Designing a nanobody against a DUF3806 protein from Niabella

The target, a DUF3806 domain-containing protein from Niabella: MDIEIISSEEQAEITALNKAFLEENSAAGKEAILSAVYRSVDLLKHAALSADELNDRCFKTGAAYGTLIRSAFGWDWFKIKNNNQFAYAVCTPGLSYGIQVFHYFNLLLTTDKVNNTVLLFNMIRDLNDPAGNKPITFLV

The starting nanobody, numbered sequentially along its chain: QVQLQESGGGLVQAGGSLRLSCVASGRSIFFMRTVWFRQAPGKERKFVAAIGLSFENYAESVKGRFTISRDNAKNTVHLQMNSLKPEDTAVYYCHSRFISGSTEYWGKGTQVTVSS

This is the structural model for those sequences.
Amino acid sequence: MDIEIISSEEQAEITALNKAFLEENSAAGKEAILSAVYRSVDLLKHAALSADELNDRCFKTGAAYGTLIRSAFGWDWFKIKNNNQFAYAVCTPGLSYGIQVFHYFNLLLTTDKVNNTVLLFNMIRDLNDPAGNKPITFLV
Amino acid sequence: QVQLQESGGGLVQAGGSLRLSCVASGRSIFFMRTVWFRQAPGKERKFVAAIGLSFENYAESVKGRFTISRDNAKNTVHLQMNSLKPEDTAVYYCHSRFISGSTEYWGKGTQVTVSS
Repeated sequence: MDIEIISSEEQAEITALNKAFLEENSAAGKEAILSAVYRSVDLLKHAALSADELNDRCFKTGAAYGTLIRSAFGWDWFKIKNNNQFAYAVCTPGLSYGIQVFHYFNLLLTTDKVNNTVLLFNMIRDLNDPAGNKPITFLV
Repeated sequence: QVQLQESGGGLVQAGGSLRLSCVASGRSIFFMRTVWFRQAPGKERKFVAAIGLSFENYAESVKGRFTISRDNAKNTVHLQMNSLKPEDTAVYYCHSRFISGSTEYWGKGTQVTVSS
């Protein structure tokens, strides 16, 4: 498993998606952004959306949630490579924990998974993050 | 700034298989919606298959025979074409668009010819 900080080009993609989310929801500040993420998931679970619309929402909401975690807790964006598979995640500075935010919102919007976005955000505030050789733990 | 290069086309007998590849350069295909189109001589381009983060869609005429897939590590989208028929003969084009914007990219196409 290889874990690399994302490139400037990849960061630009995520920044653009986050900006689109913030503009669409008129959200500014940590509490408003978290509330907008929660409401977006709750509303979209009840909406009849096309595959393209669900896809777009997963990217935008995931980028916003990950960016919020980065700004609130000092996590950062990484790409994770494993046997021709890879994902983007926000990870703790010591790489003890990560959240694959795009996969997480895909599950929230396409399955019966409970909308625990606020609970997860509050839980990760207090995680221990010792630097070491342990494999990273993905929280979702 | 993004270039798409198709490969894997050629001549094949009816019932045979081909695997097309679309390699993107410059930016990550993970943040793109990618579509295969095909154009037969004298016809308009037609949708074949699309892939995004969580979905795959197929034209009715290719369902069960064609499979679209993505290899993010190689920045490549594949189209596996099985049980090929003469009516699948066309130039196949890779098209991509970033989710965050409106810029579209097209490859130059790859010829697929299916003989009886």

All structures and binding outcomes here are a model's predictions, not laboratory measurements.

1. Q: What does p.Phe55Ile do in the nanobody's CDR2? A: Predicted binding is about the same. Isoleucine keeps the phenylalanine's contacts with target Ala51 and Asn55 and also reaches target Leu54, suggesting that this spot does not require a ring. The starting design remains the parent, the best so far and the base for the next mutant.

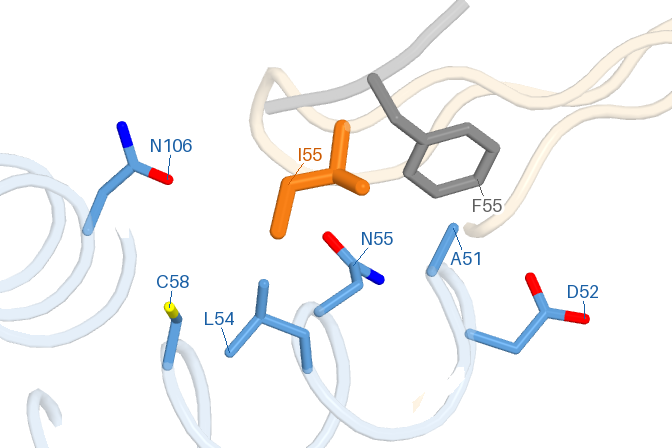
Close-up of p.Phe55Ile near target Ala51, Leu54 and Asn55, with the old side chain gray, the new one orange and target residues blue. These views use one predicted model apiece and draw its polar contacts as dashes; only those that persist from model to model count as bonds in the text.

2. Q: How does p.Phe31Tyr + p.Leu53Ile, in CDR1 and CDR2, fare? A: The predicted loss is large. In the parent, Phe31 nestles among target Glu13, Ile14, Leu17, Phe59, Tyr88 and Phe102, while Leu53 lies against target Phe59 and Phe102. An added hydroxyl or a shifted branch might disturb this mostly hydrophobic patch, but the model cannot place the mutant reliably, and neither mutation can be singled out.

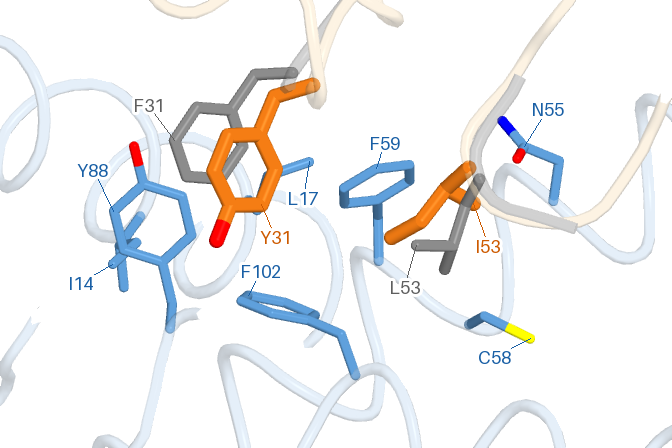
p.Phe31Tyr + p.Leu53Ile overlaid on the parent's pose, with target Ile14, Leu17, Phe59, Tyr88 and Phe102.

3. Q: What about p.Arg33Asn in CDR1? A: It is predicted to weaken binding. The arginine rests against target Asp52 and forms a salt bridge with it, whereas the shorter, neutral asparagine hydrogen-bonds to target Asn55. In this setting, the new bond apparently does not make up for the lost charge pair.

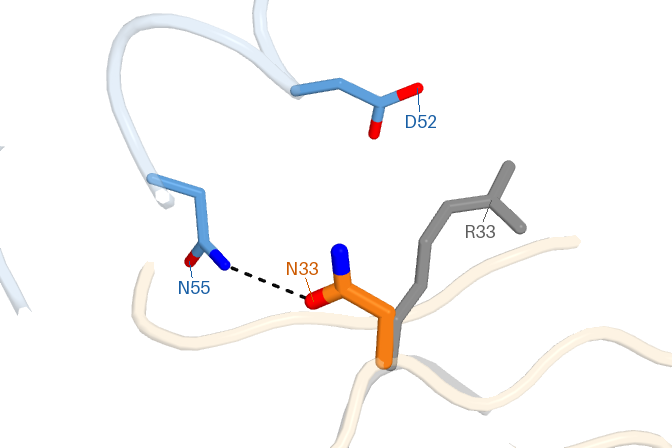
p.Arg33Asn beside target Asp52 and Asn55.

4. Q: What follows from p.Phe31Gly + p.Ser100Asn, in CDR1 and CDR3? A: This mutant is far less likely to bind, by the model, and its position on the target is uncertain. Glycine removes the ring from the hydrophobic patch, and asparagine replaces a serine that hydrogen-bonds to target Glu13 and touches target Leu17. The missing ring is a plausible cause, though both mutations may contribute.

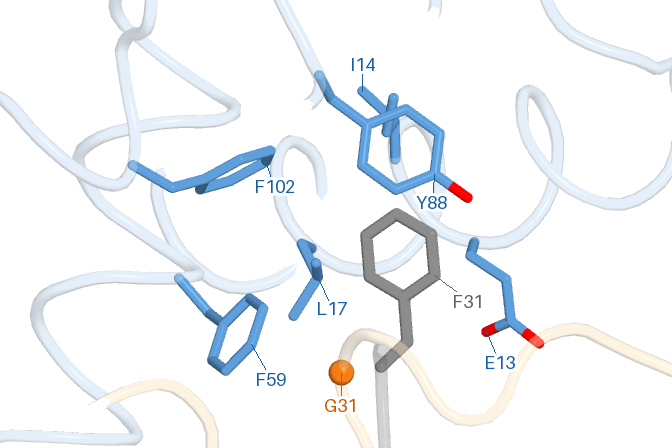
p.Phe31Gly overlaid on the parent's pose, among target Glu13, Ile14, Leu17, Phe59, Tyr88 and Phe102.

5. Q: How does p.Ile99Thr play out in CDR3? A: It is predicted to be tolerated, with no clear gain. Threonine keeps isoleucine's contacts with target Leu17, Asp56 and Phe59, reaches Lys60 and hydrogen-bonds to Asp56. On this mixed surface, the polar bond may offset the smaller hydrophobic area. The parent keeps Ile99.

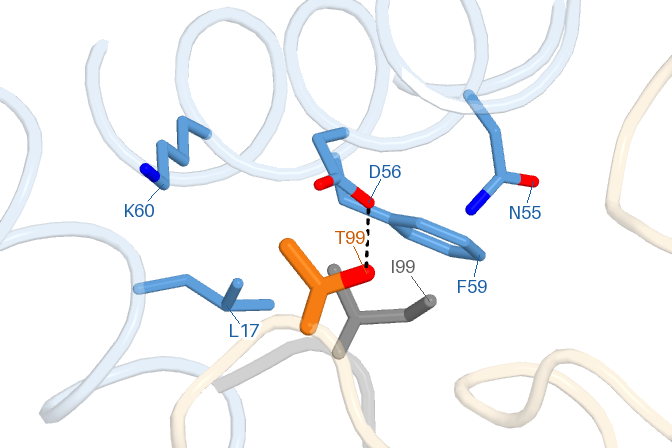
p.Ile99Thr with target Leu17, Asp56, Phe59 and Lys60.

6. Q: What is the effect of p.Leu53Val in CDR2? A: The predicted effect is negative. Valine retains the backbone hydrogen bond to target Asn55 and still touches target Phe59 and Phe102, though the nanobody's Ser100 loses its bond to target Glu13. The local contacts do not explain the drop; perhaps the shorter side chain fits less snugly.

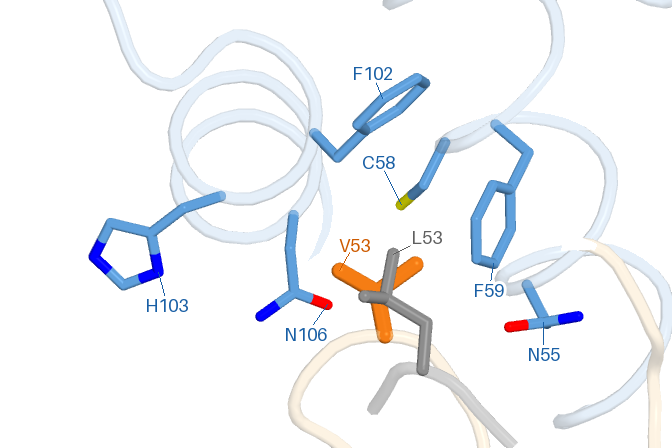
p.Leu53Val near target Asn55, Phe59 and Phe102.

7. Q: And p.Phe30Ile in CDR1? A: It is predicted to be very damaging. Phenylalanine meets the rings of target Phe59, Tyr88 and Phe102, but isoleucine reaches only Tyr88. A new backbone hydrogen bond from framework Ala73 to target Asn84 does not compensate. This aromatic cluster seems to need a ring's breadth and reach.

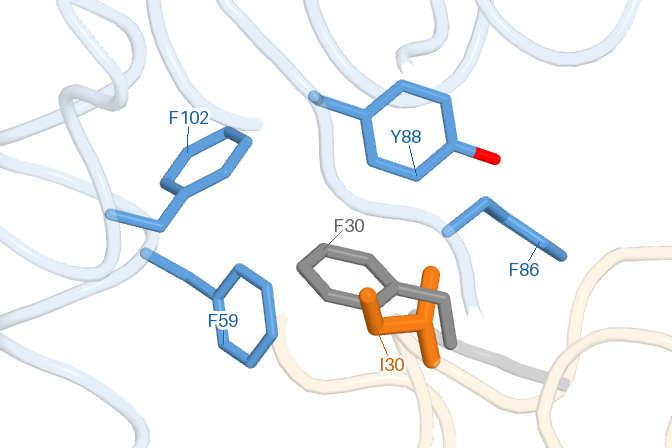
p.Phe30Ile with target Phe59, Phe86, Tyr88 and Phe102.

8. Q: What happens with p.Gly52Phe in CDR2? A: The model predicts a large loss and finds no dependable binding arrangement. The parent's glycine only grazes target Asn55. A bulky ring may crowd the interface here, or distort the loop that positions the neighboring Leu53.

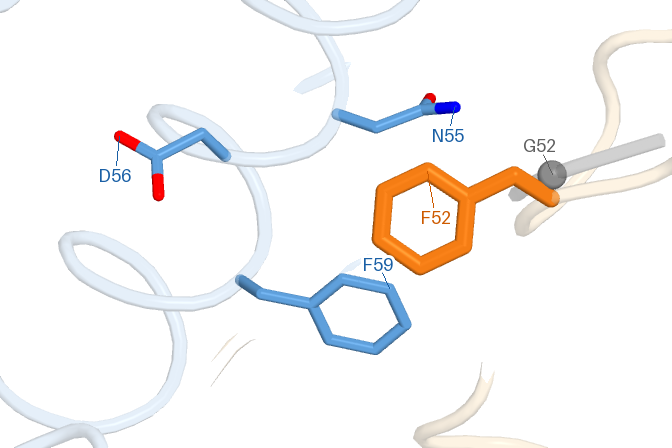
p.Gly52Phe near target Asn55, Asp56 and Phe59.

9. Q: How does p.Ser28Pro fare in CDR1? A: This is a predicted gain, and the mutant becomes the parent. Serine's hydrogen bond to target Tyr88 gives way to proline resting against target Glu10 and Glu13. Proline restricts the backbone, so it may also steady the loop carrying Phe30 and Phe31. Elsewhere, the nanobody's Phe55 moves from target Ala51 toward Leu54, Cys58 and Thr110, and its Ser100 lets go of target Glu13.

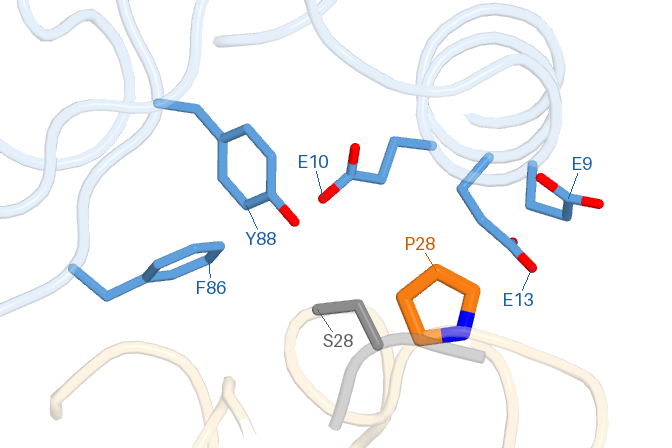
p.Ser28Pro with target Glu9, Glu10, Glu13 and Tyr88.

10. Q: What does p.Phe55Tyr do in CDR2? A: Predicted binding hardly changes, so the parent stands. Tyrosine stays against target Asn55 but trades Leu54, Cys58 and Thr110 for contact with Ala51 and a hydrogen bond to Asp52. Like the earlier isoleucine, it suggests a position with several comparable ways to sit.

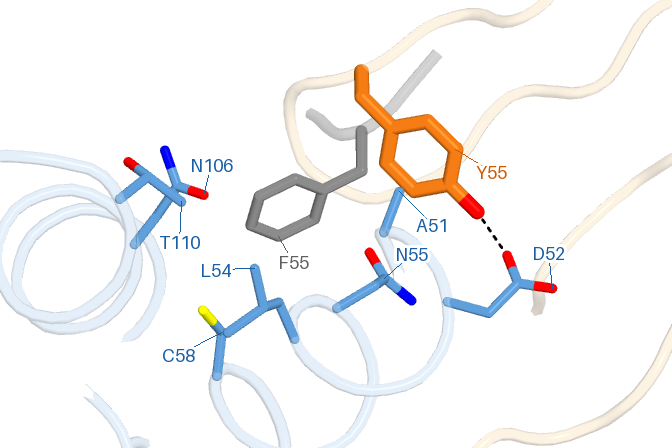
p.Phe55Tyr with target Ala51, Asp52, Leu54, Asn55, Cys58 and Thr110.

11. Q: What comes of p.Leu53Phe + p.Phe55Val, both in CDR2? A: The pair is predicted to weaken binding. The new Phe53 keeps target Asn55, Phe59 and Phe102, loses Cys58 and reaches His103 and Asn106, while the small Val55 touches only target Ala51. The nanobody's Arg97 also loses its salt bridge to target Asp56. Extra bulk at 53 or reduced coverage at 55 could be responsible.

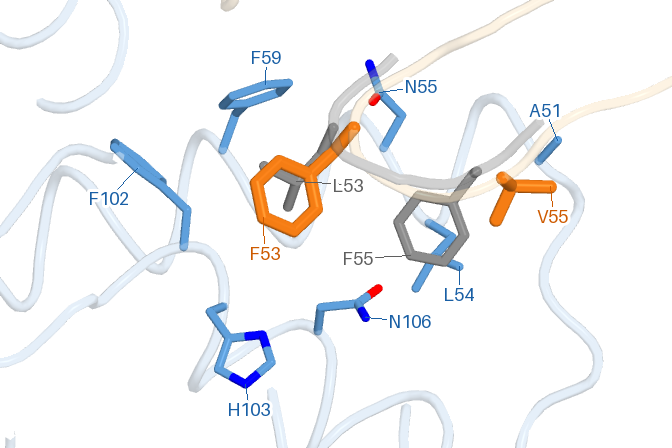
p.Leu53Phe + p.Phe55Val with target Ala51, Asn55, Phe59, Phe102, His103 and Asn106.

12. Q: How about p.Arg33Gln + p.Leu53Val, in CDR1 and CDR2? A: The predicted effect is strongly negative. Glutamine makes a hydrogen bond in place of the salt bridge to target Asp52, although the nanobody's Arg97 now pairs with that aspartate. Valine no longer reaches target Cys58 or Phe102. Val53 was unfavorable alone in the starting design, so it probably accounts for part of the loss.

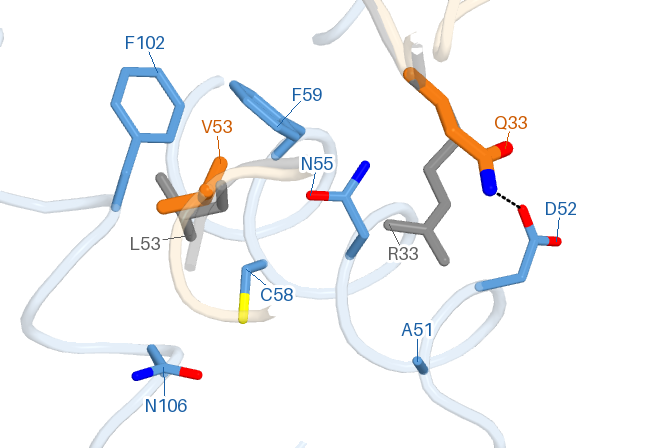
p.Arg33Gln + p.Leu53Val with target Asp52, Asn55, Cys58, Phe59 and Phe102.

13. Q: What does p.Phe30Ile + p.Ser100Thr, in CDR1 and CDR3, bring? A: A large predicted loss. Ile30 again touches target Tyr88 but misses Phe59 and Phe102, while Thr100 keeps serine's contacts with target Ala16 and Leu17. Given mutant 7, removing the ring at 30 is the likely main cause.

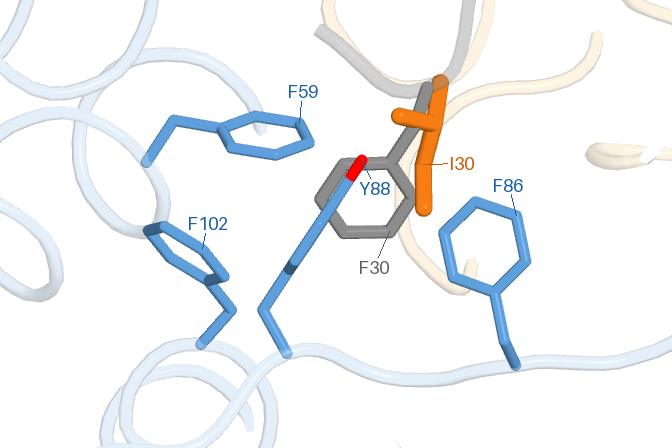
p.Phe30Ile beside target Phe59, Phe86, Tyr88 and Phe102.

14. Q: What is the result of p.Phe31Leu in CDR1? A: By the model, the nanobody is much less likely to bind. Leucine holds on to target Phe59, Tyr88 and Phe102 but loses Glu10, Glu13, Ile14 and Leu17, and the nanobody's Pro28 also slips off target Glu13. This single mutation suggests that hydrophobicity is not enough: phenylalanine spans the gap between the target's aromatic cluster and its first helix.

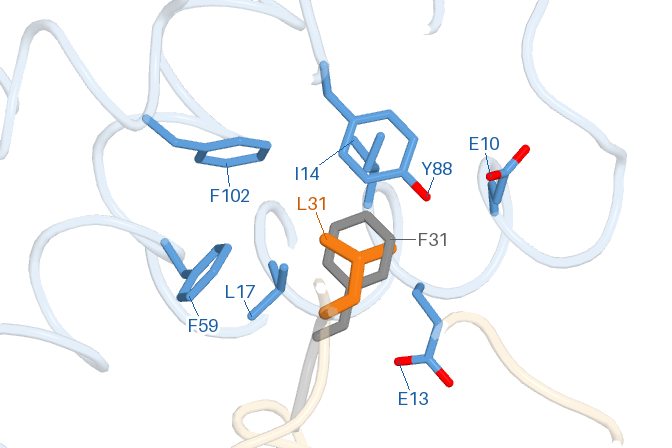
p.Phe31Leu among target Glu10, Glu13, Ile14, Leu17, Phe59, Tyr88 and Phe102.

15. Q: And p.Phe31Val + p.Ser100Asp, in CDR1 and CDR3? A: The pair is predicted to be severely damaging, leaving no trustworthy placement on the target. Valine is even smaller than leucine and probably cannot span the same gap. Aspartate brings a charge to a spot beside the target's nonpolar Ala16 and Leu17, though its share of the loss is unknown.

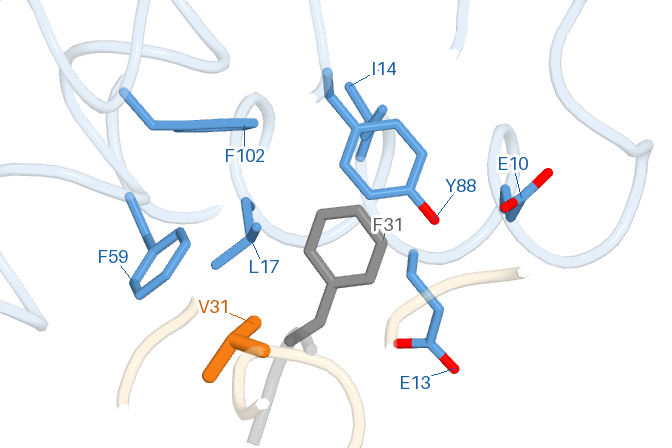
p.Phe31Val with target Glu13, Ile14, Leu17, Phe59, Tyr88 and Phe102.

16. Q: How does p.Arg33Thr + p.Gly101Thr, in CDR1 and CDR3, fare? A: It is predicted to strengthen binding, and both mutations enter the parent. Thr33 hydrogen-bonds to target Asn55, and the nanobody's Arg97 takes over the salt bridge to target Asp52. Position 101 has no lasting target contact before or after, so any effect there may come through loop shape. Asn33 made a similar bond and mutant 12 had the same Arg97 pairing, yet both fared worse than their parents. The contacts therefore do not explain the gain, and neither threonine can take sole credit.

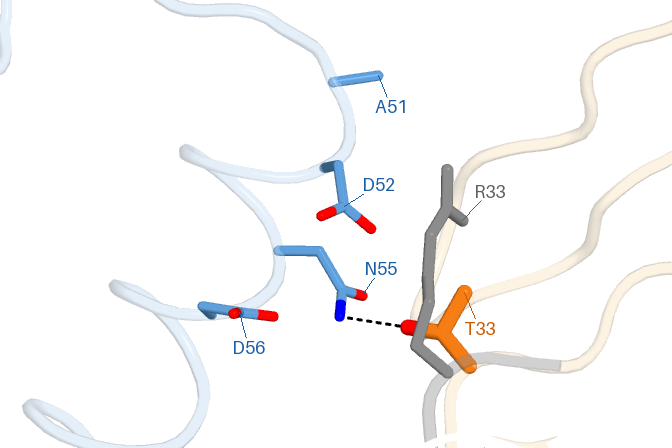
p.Arg33Thr with target Ala51, Asp52, Asn55 and Asp56.

17. Q: What does p.Phe98Ala do in CDR3? A: It is predicted to be advantageous and is carried forward. Phenylalanine leans on target Glu13, whereas alanine makes no persistent contact. The nanobody's Arg27, which forms a salt bridge with Glu13, now also lies against it. Removing the ring may give this charge pair more room.

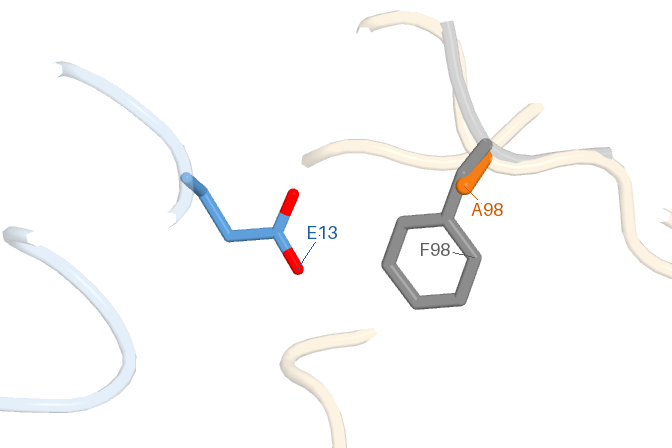
p.Phe98Ala near target Glu13.

The best design overall is mutant 17, carrying p.Ser28Pro + p.Arg33Thr + p.Phe98Ala + p.Gly101Thr. The model is confident in its interface and finds it far more likely to bind than the starting nanobody.

Its sequence: QVQLQESGGGLVQAGGSLRLSCVASGRPIFFMTTVWFRQAPGKERKFVAAIGLSFENYAESVKGRFTISRDNAKNTVHLQMNSLKPEDTAVYYCHSRAISTSTEYWGKGTQVTVSS

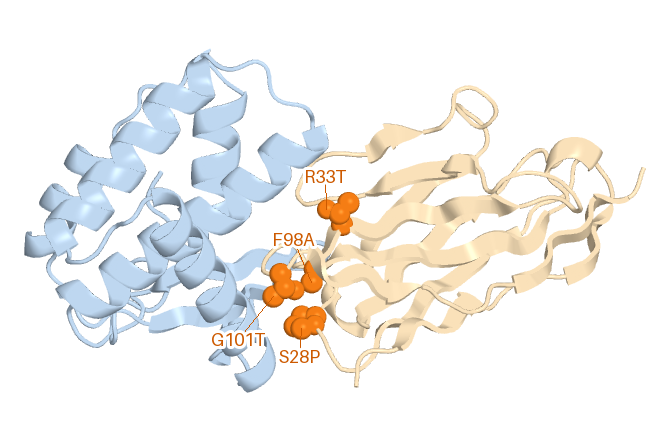
The whole final complex, with the target pale blue, the nanobody pale orange and side chains that differ from the start as orange spheres.

What does this target want from a binder? Above all, the predictions favor phenylalanines at nanobody positions 30 and 31. Both meet target Phe59, Tyr88 and Phe102, and Phe31 extends to target Ile14 and Leu17. Leucine is the preferred residue tried at 53, where it joins the same patch and its backbone bonds to target Asn55.

Around this core, the favored design has Pro28 against the target's first helix, Arg27 paired with target Glu13, and Arg97 paired with target Asp52 and Asp56. Its Ser54 hydrogen-bonds to target Asn106. A small alanine suits 98, while threonines at 33 and 101 are supported only as a pair. There is latitude at 55 (phenylalanine, isoleucine or tyrosine) and at 99 (isoleucine or threonine).

The predictions argue against smaller aliphatic side chains at 30 or 31, valine at 53, a bulky ring in place of Gly52, and asparagine alone at 33.